The target is spastin: MGSMEAERVRVFHKQAFEYISIALRIDEDEKAGQKEQAVEWYKKGIEELEKGIAVIVTGQGEQCERARRLQAKMMTNLVMAKDRLQLLE

The starting binder is a nanobody, numbered sequentially along its chain: EVQLVESGGGLVQPGGSLRLSCTASGMLDNIISMGWYRQAPGNQRELAATIFRGGTTHYADSVKGRFTISRDKNTVYLQMNSLKPEDTAVYYCHLLKKDPVNDFARYWGQGTQVTVSS

In silico complex, binder last:
């Protein structure tokens, strides 16, 4: 019965992973003027991670359990992304 | 399955130097970066220096100009010069790689103590 909340978590995770992957790629390339772009993408990814973590998933069943495990993964990704953002700022 | 083995910590006087090393072994495909975190007593662990697979480096403001990270194959080094008492911490080697199941896999060394004291 919490399948709508579980779907919201998956959407936030997908968006966050895309944004953070873009940030890491730009950050690795070290091209002139791209540091600010990497910062912006890290911030966008962090925002999506925080939104996904904030979803309340209280339902029972496989989809809800998977969503809660996904939230735990998003928490570790959040710590990593914030650490890297701090180095750039 | 990645193992990180650190060495090079110790006791040094202010103004001194130390060189840390960390050798990675195991499944080393898809590495994004290696680096060093440090944790002083009572503080949260902080990322001090990182080196991407392609060689790009970043440093915390507190160590810029004094610390240099470098890499030779699967071994990463941290040259620490002009050491200050505030650099006293446990230093942890860190490895970040892509993982199709977990987005990112993160690995940590056992930690090596650096103490800067007169």
């Amino acid at each position: 019965m919490g399948s709508m909340e579980a779907e919201r978590v998956r959407v936030f995770h997908k968006q966050a992973f895309e944004y953070i992957s873009i940030a890491l790629r730009i950050d690795e390339d070290e091209k002139a003027g791209q540091k600010e772009q990497a910062v912006e993408w890290y911030k966008k990814g962090i925002e999506e991670l925080e939104k996904g973590i904030a979803v309340i998933v209280t339902g029972q069943g496989e989809q809800c359990e998977r969503a809660r495990r996904l939230q735990a993964k998003m928490m570790t990704n959040l710590v990593m992304a914030k650490d890297r953002l701090q180095l750039l700022e | 399955e990645v193992q990180l083995v650190e060495s090079g910590g110790g006791l040094v006087q202010p103004g001194g130097s130390l060189r840390l090393s960390c050798t990675a072994s195991g499944m080393l495909d898809n590495i994004i970066s290696m680096g060093w975190y440090r944790q002083a007593p009572g503080n949260q662990r902080e990322l001090a220096a990182t080196i991407f697979r392609g060689g790009t480096t970043h440093y915390a403001d507190s160590v810029k100009g004094r610390f240099t990270i470098s890499r030779d194959k699967n071994t990463v080094y941290l040259q620490m010069n002009s050491l200050k008492p505030e650099d006293t911490a446990v230093y942890y080697c860190h490895l970040l790689k892509k993982d199709p199941v977990n987005d990112f896999a993160r690995y940590w060394g056992q930690g090596t103590q650096v103490t800067v004291s007169s």

All structures and changes in binding described here are computed predictions, and none has been measured in the lab.

Trial 1 makes F52R+N102D+D103Y in the starting design, and predicted binding is greatly reduced. Before the change, the binder's Phe52 in CDR2 rests against the target's Leu24, Asp27 and Glu28. In CDR3, Asn102 only grazes the target, while Asp103 hydrogen-bonds to spastin's His13 and Asn77 and forms a salt bridge with its Lys73. The model cannot place the variant reliably, so there are no new contacts to read, and the loss cannot be assigned to any one replacement.

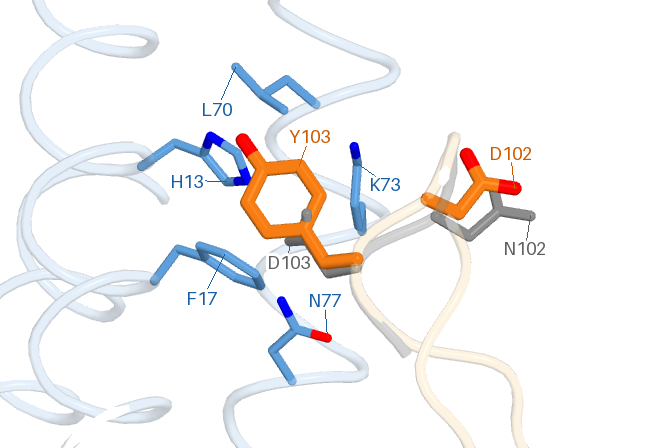
D103Y and N102D laid onto the starting pose near the target's His13, Phe17, Lys73 and Asn77, with old side chains in gray, new ones in orange and target residues in blue. Dashes in these pictures mark polar contacts in a single prediction; only those that persist from model to model count as bonds in the text.

Trial 2, R106D, outperforms the starting design in silico and becomes the best design so far. This CDR3 position sits at the edge of the interface, where arginine brushes the target's Thr76 and Met80, and aspartate brushes those two and Lys73. Removing a positive charge near that lysine may be what helps. The surroundings also adjust: the binder's Leu96 gains contact with the target's Leu24, and its Lys98 settles against spastin's Phe17, though close to the like charge of Arg25. The binder's Val101, Asp103 and Phe104 each give up a contact.

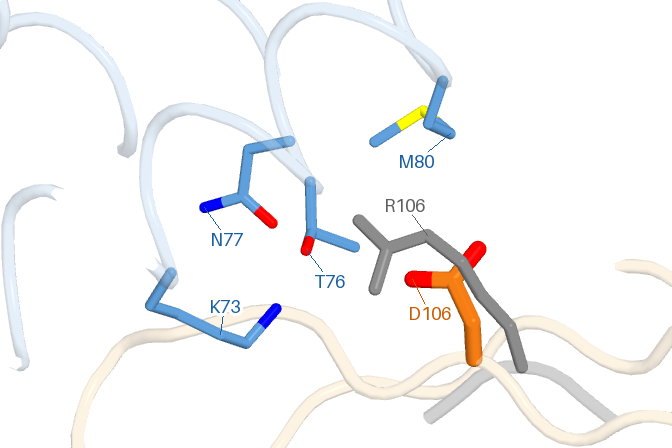
R106D beside the target's Lys73, Thr76, Asn77 and Met80.

In trial 3, N102D leaves predicted binding essentially unchanged and is not kept. With Asp106 in place, the binder's Asn102 lies against the target's Phe17, and aspartate does the same. The two side chains have nearly the same shape, and the added charge seems to matter little here.

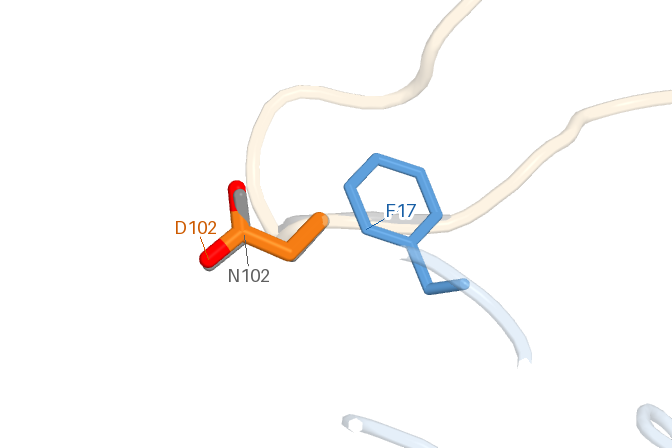
N102D next to the target's Phe17.

Trial 4 tries F52R alone, and it scores far below the best design so far. The new contacts look attractive: the arginine forms salt bridges with the target's Asp27 and Glu28 and a hydrogen bond to the backbone of Leu24. But the phenyl ring that covered these residues is gone, and the binder's Leu96 loses its contact with the target's Leu24. Exposed salt bridges often return little once the cost of shedding water is paid, so I infer that the ring's nonpolar fit is worth more than charge pairing.

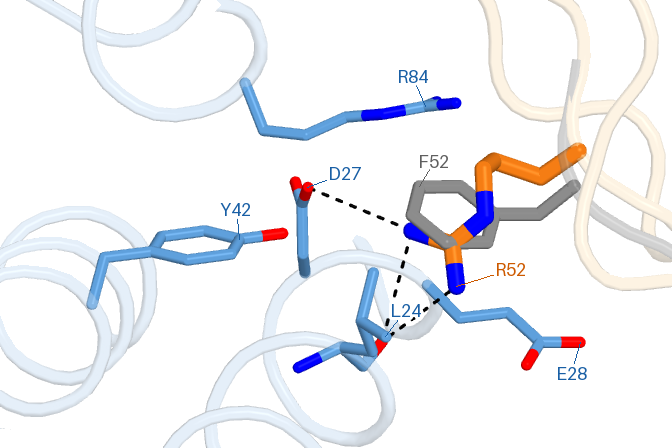
F52R among the target's Leu24, Asp27, Glu28, Tyr42 and Arg84.

With F104K, in trial 5, the nanobody is much less likely to bind, by the model. Phe104 in CDR3 lies on a hydrophobic patch formed by the target's Phe17, Ile20, Leu24 and Met80, and its backbone hydrogen-bonds to spastin's Lys73. No dependable pose emerges for the lysine variant. The likely reason is that a flexible, charged side chain cannot fill this patch as a ring does, and would be costly to bury there.

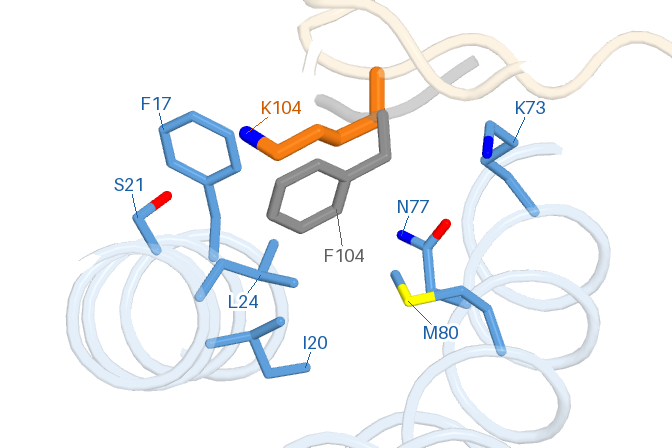
F104K laid onto the earlier pose, among the target's Phe17, Ile20, Leu24 and Met80.

Trial 6, F52W, is expected to be a much weaker binder. Tryptophan touches the same target residues as phenylalanine, Leu24, Asp27 and Glu28, but the nanobody shifts on the surface. Its Ile32 leaves the target's Leu24, and its Ser33 and Tyr37 lose their hydrogen bonds to spastin's Arg84 and Asp83, respectively. New backbone hydrogen bonds from CDR3 to the target's Asn77 evidently do not compensate. Aromatic character alone seems insufficient, and the larger ring probably does not fit the original arrangement.

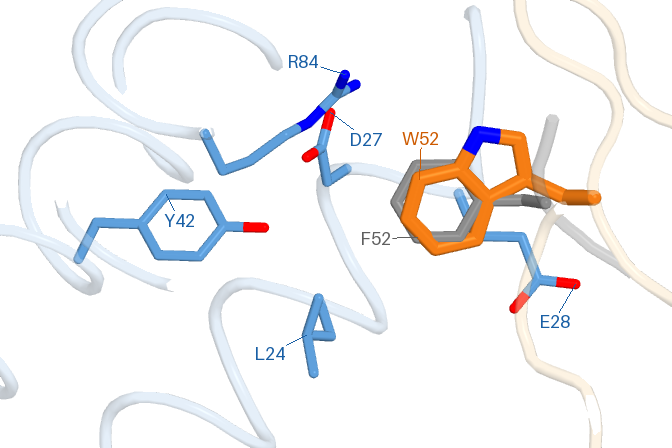
F52W with the target's Leu24, Asp27, Glu28, Tyr42 and Arg84.

N102L, in trial 7, scores level with the best design so far and is set aside. Leucine leans on the target's Phe17 as asparagine did, with no net reward for being more hydrophobic. Next door, the binder's Asp103 loses its packing on spastin's His13 and its salt bridge with Lys73, which suggests that this salt bridge is not indispensable by itself.

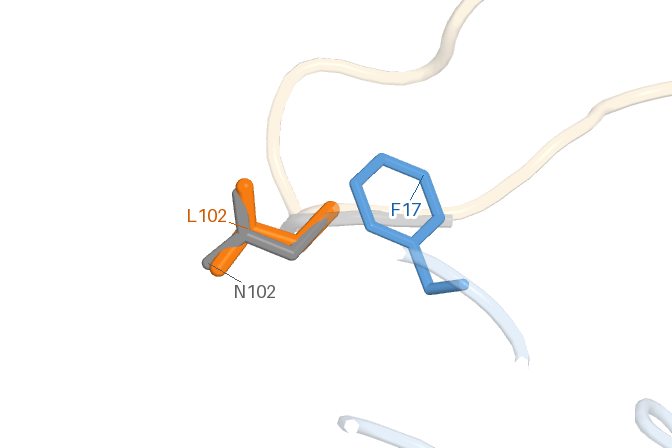
N102L next to the target's Phe17.

Trial 8 makes S33T in CDR1, and predicted binding stays about the same. Threonine preserves the serine's hydrogen bond to the target's Arg84 and adds some packing against it, while the binder's Thr50 also gains a hydrogen bond to that arginine. There is apparently room for a methyl group, but the extra contacts bring no clear benefit, and Ser33 stays.

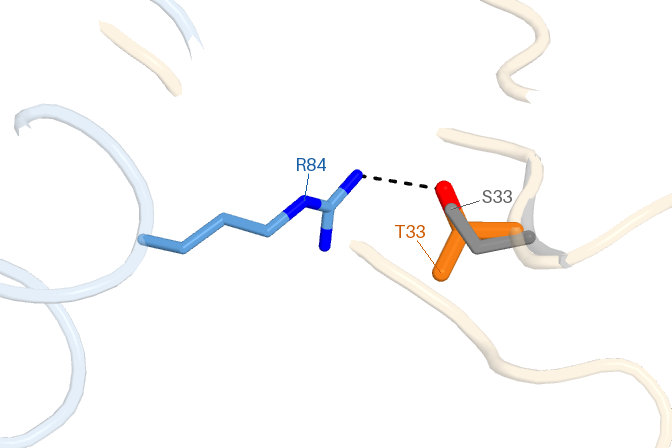
S33T beside the target's Arg84.

Trial 9, G55A+T56I+N102S, underperforms badly in silico, and the model finds no convincing placement for it. In CDR2, Thr56 had hydrogen-bonded to the backbone of the target's Glu28 and to Glu30, and isoleucine has no hydroxyl for such bonds. The binder's Gly55 had no steady contact, but glycine can permit a turn that alanine strains. Position 102, beside spastin's Phe17, has tolerated other side chains, so I suspect the CDR2 pair, although this trial cannot separate the three.

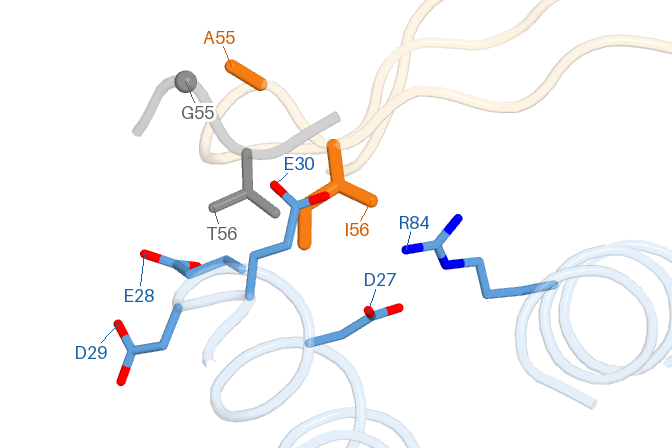
T56I and G55A near the target's Asp27, Glu28, Asp29 and Glu30.

In trial 10, D103H reduces predicted binding. Histidine still lies against the target's His13 and Lys73, but the aspartate's hydrogen bonds to His13 and Asn77 are gone, along with the salt bridge. The binder's Phe104 also loses its backbone hydrogen bond to that lysine, and a few contacts gained elsewhere do not make up the difference. A compact carboxylate seems better suited to joining these polar groups than a mostly neutral ring.

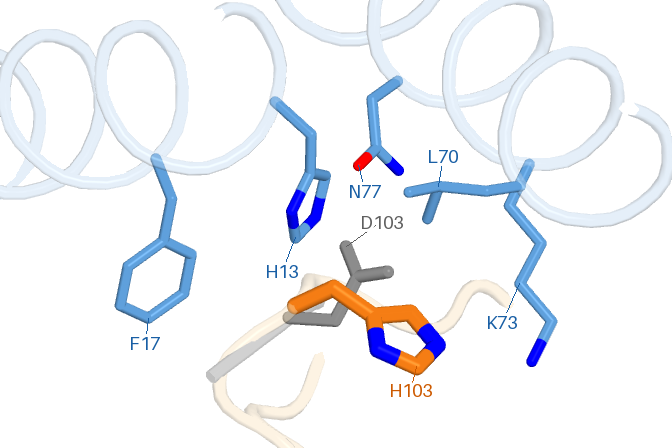
D103H among the target's His13, Phe17, Lys73 and Asn77.

F52N, in trial 11, scores below the best design so far. Asparagine finds hydrogen bonds to the target's Arg84 and the backbone of Asp27, but no longer reaches Leu24. The binder's Leu96 also comes off that leucine, its Lys98 leaves the target's Phe17, and its Gly54 loses a backbone hydrogen bond to spastin's Glu28. With charged, larger and smaller polar side chains all faring worse, the site appears to need both the size and the nonpolar face of phenylalanine.

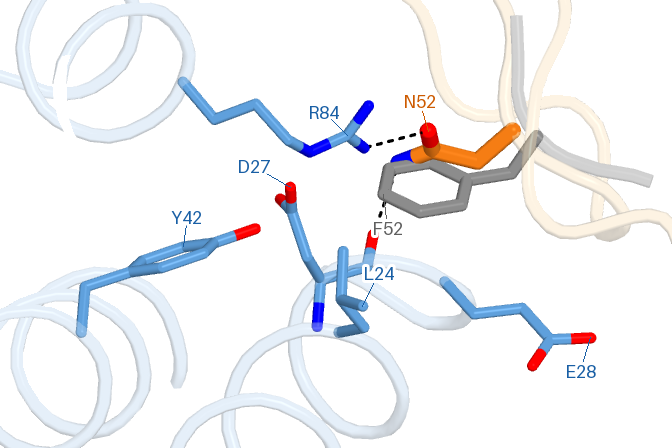
F52N with the target's Leu24, Asp27, Glu28, Tyr42 and Arg84.

Trial 12, H58R, improves predicted binding and is carried forward alongside Asp106. His58, at the end of CDR2, hydrogen-bonds to the target's Asp27 and rests on its Leu87 and Leu88. Arginine keeps the contact with both leucines, forms a salt bridge with Asp27 and hydrogen-bonds to that residue's backbone. Arginine at position 52 also paired with this aspartate, so the comparison is useful: here the charge pair comes with the existing packing intact, which probably explains why it pays.

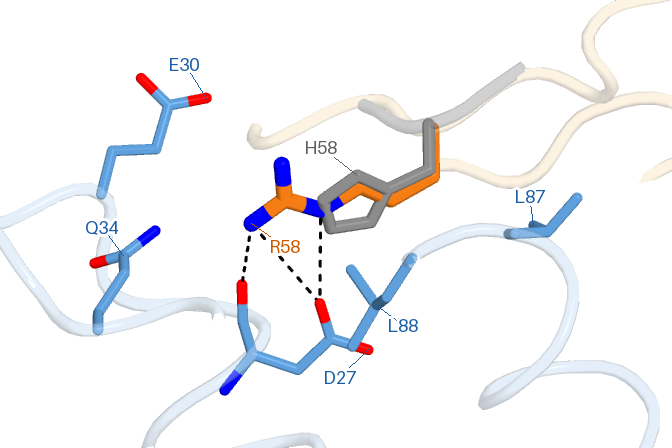
H58R near the target's Asp27, Glu30, Leu87 and Leu88.

Trial 13 combines I32V+D103Y+F104S and is expected to bind far more weakly. The pose shifts, and Val32 in CDR1 meets the target's Asp27 and Glu28, where isoleucine had met Leu24. The binder's Ser104 hydrogen-bonds to spastin's Asn77 and touches Met80, but leaves the rest of the hydrophobic patch. Its Tyr103 reaches into part of that space, against the target's Phe17 and Ile20, while hydrogen-bonding to His13. The binder's Phe52 also slips off the target's Leu24. Losing the ring at 104 is a plausible cause, given F104K, but the three effects are entangled.

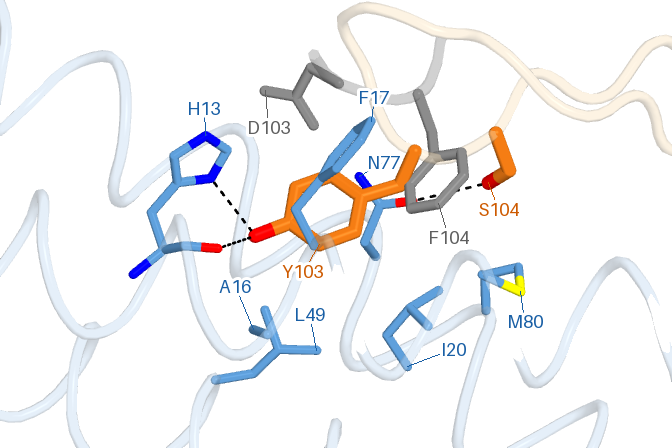
D103Y and F104S among the target's His13, Phe17, Ile20, Asn77 and Met80.

In trial 14, R53K+N102G+D106Q scores above the best design so far and takes its place. The binder's Lys53, like the arginine before it, only skims the target's Glu28, and Gly102 retains just a light touch on spastin's His13 and Phe17. The clearest change is at the binder's Gln106, which is long enough to hydrogen-bond to the backbone of the target's Thr76 and lie against Met80. The binder's Lys98 gains a hydrogen bond to spastin's Ser21, and its Phe104 regains contact with the target's Asn77. Glutamine is a tempting explanation, but no variant isolates it. The result does suggest that position 106 needs no negative charge.

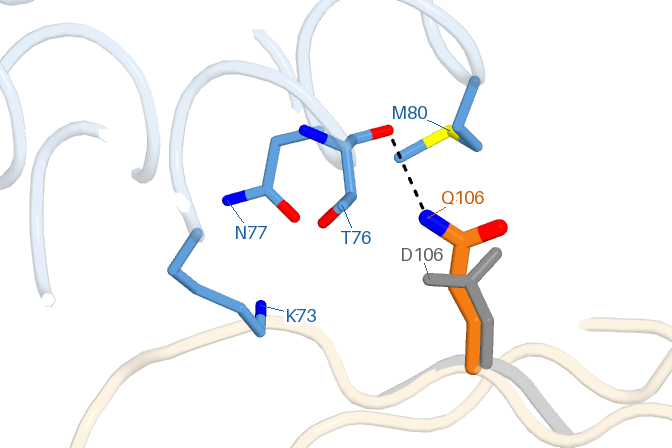
D106Q beside the target's Lys73, Thr76, Asn77 and Met80.

Trial 15, T56H+H94S+D103F, is less likely to bind, by the model, and is not kept. The binder's His56 still touches the target's Glu28 and Glu30 but lacks the threonine's hydrogen bond to the Glu28 backbone. Ser94 in CDR3 gives up a marginal contact with spastin's Arg84. The binder's Phe103 sits against the target's His13, Leu70 and Lys73 with none of the aspartate's polar bonds, and its Phe52 loses contact with the target's Leu24. The outcome agrees with D103H, although any of the three replacements could contribute.

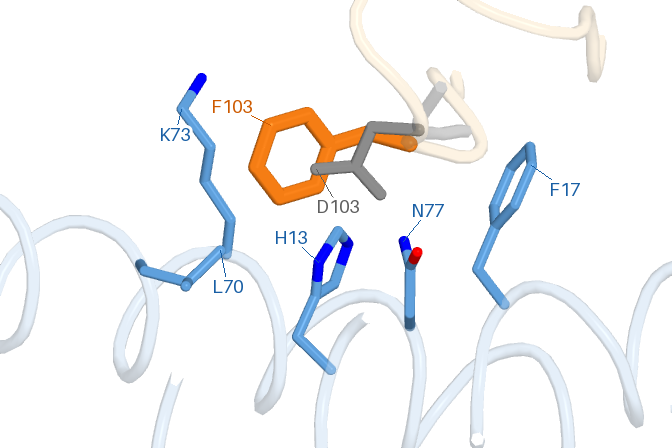
D103F among the target's His13, Leu70, Lys73 and Asn77.

With G54T, in trial 16, predicted binding is about unchanged, and the glycine is retained. The backbone of this CDR2 glycine hydrogen-bonds to the target's Glu28. Threonine instead bonds to the glutamate's backbone and packs against it, apparently an even exchange.

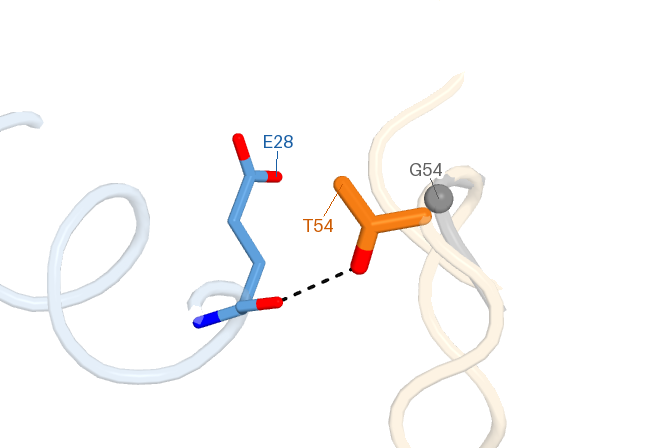
G54T beside the target's Glu28.

The best design overall comes from trial 14, carries R53K+H58R+N102G+R106Q relative to the start, and is expected to be a much stronger binder, with a confidently modelled interface: EVQLVESGGGLVQPGGSLRLSCTASGMLDNIISMGWYRQAPGNQRELAATIFKGGTTRYADSVKGRFTISRDKNTVYLQMNSLKPEDTAVYYCHLLKKDPVGDFAQYWGQGTQVTVSS

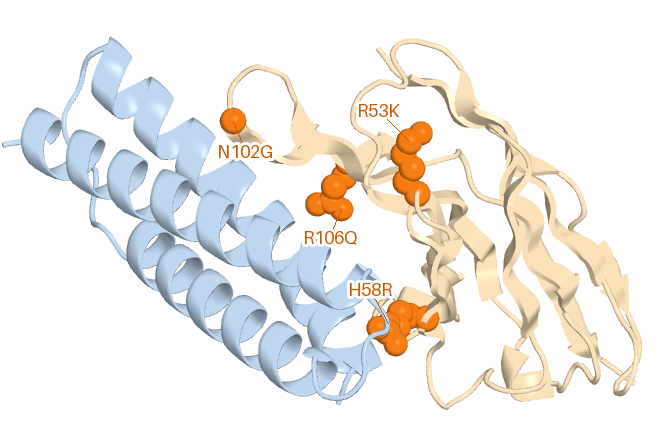
The final complex, with spastin in pale blue, the nanobody in pale orange and the side chains that differ from the start as orange spheres.

The predictions favor a binder that covers the nonpolar face of spastin's helices with two phenylalanines. One, at position 104, lies on the target's Phe17, Ile20, Leu24 and Met80, and the other, at 52, spans its Leu24, Asp27 and Glu28. The binder's Ile32 and Leu96 add to the cover over that leucine.

Around this core, the model prefers well-placed polar groups: aspartate at 103 for the target's His13, Lys73 and Asn77, and arginine at 58 to pair with its Asp27 while lying on Leu87 and Leu88. The best design also keeps a hydroxyl at 33 for spastin's Arg84, Tyr37 and Arg45 of the framework for the target's Asp83, and threonine at 56 for the target's Glu28 backbone, though that threonine was never replaced alone. At 106, the favored designs have aspartate or glutamine instead of arginine. Position 102 is permissive, and 33 and 54 accept threonine without gain.

The predictions argue against a charged, polar or bulkier side chain at 52, lysine or probably any loss of the ring at 104, and rings in place of the binder's Asp103. New hydrogen bonds and salt bridges are not expected to help when they come at the expense of the hydrophobic fit.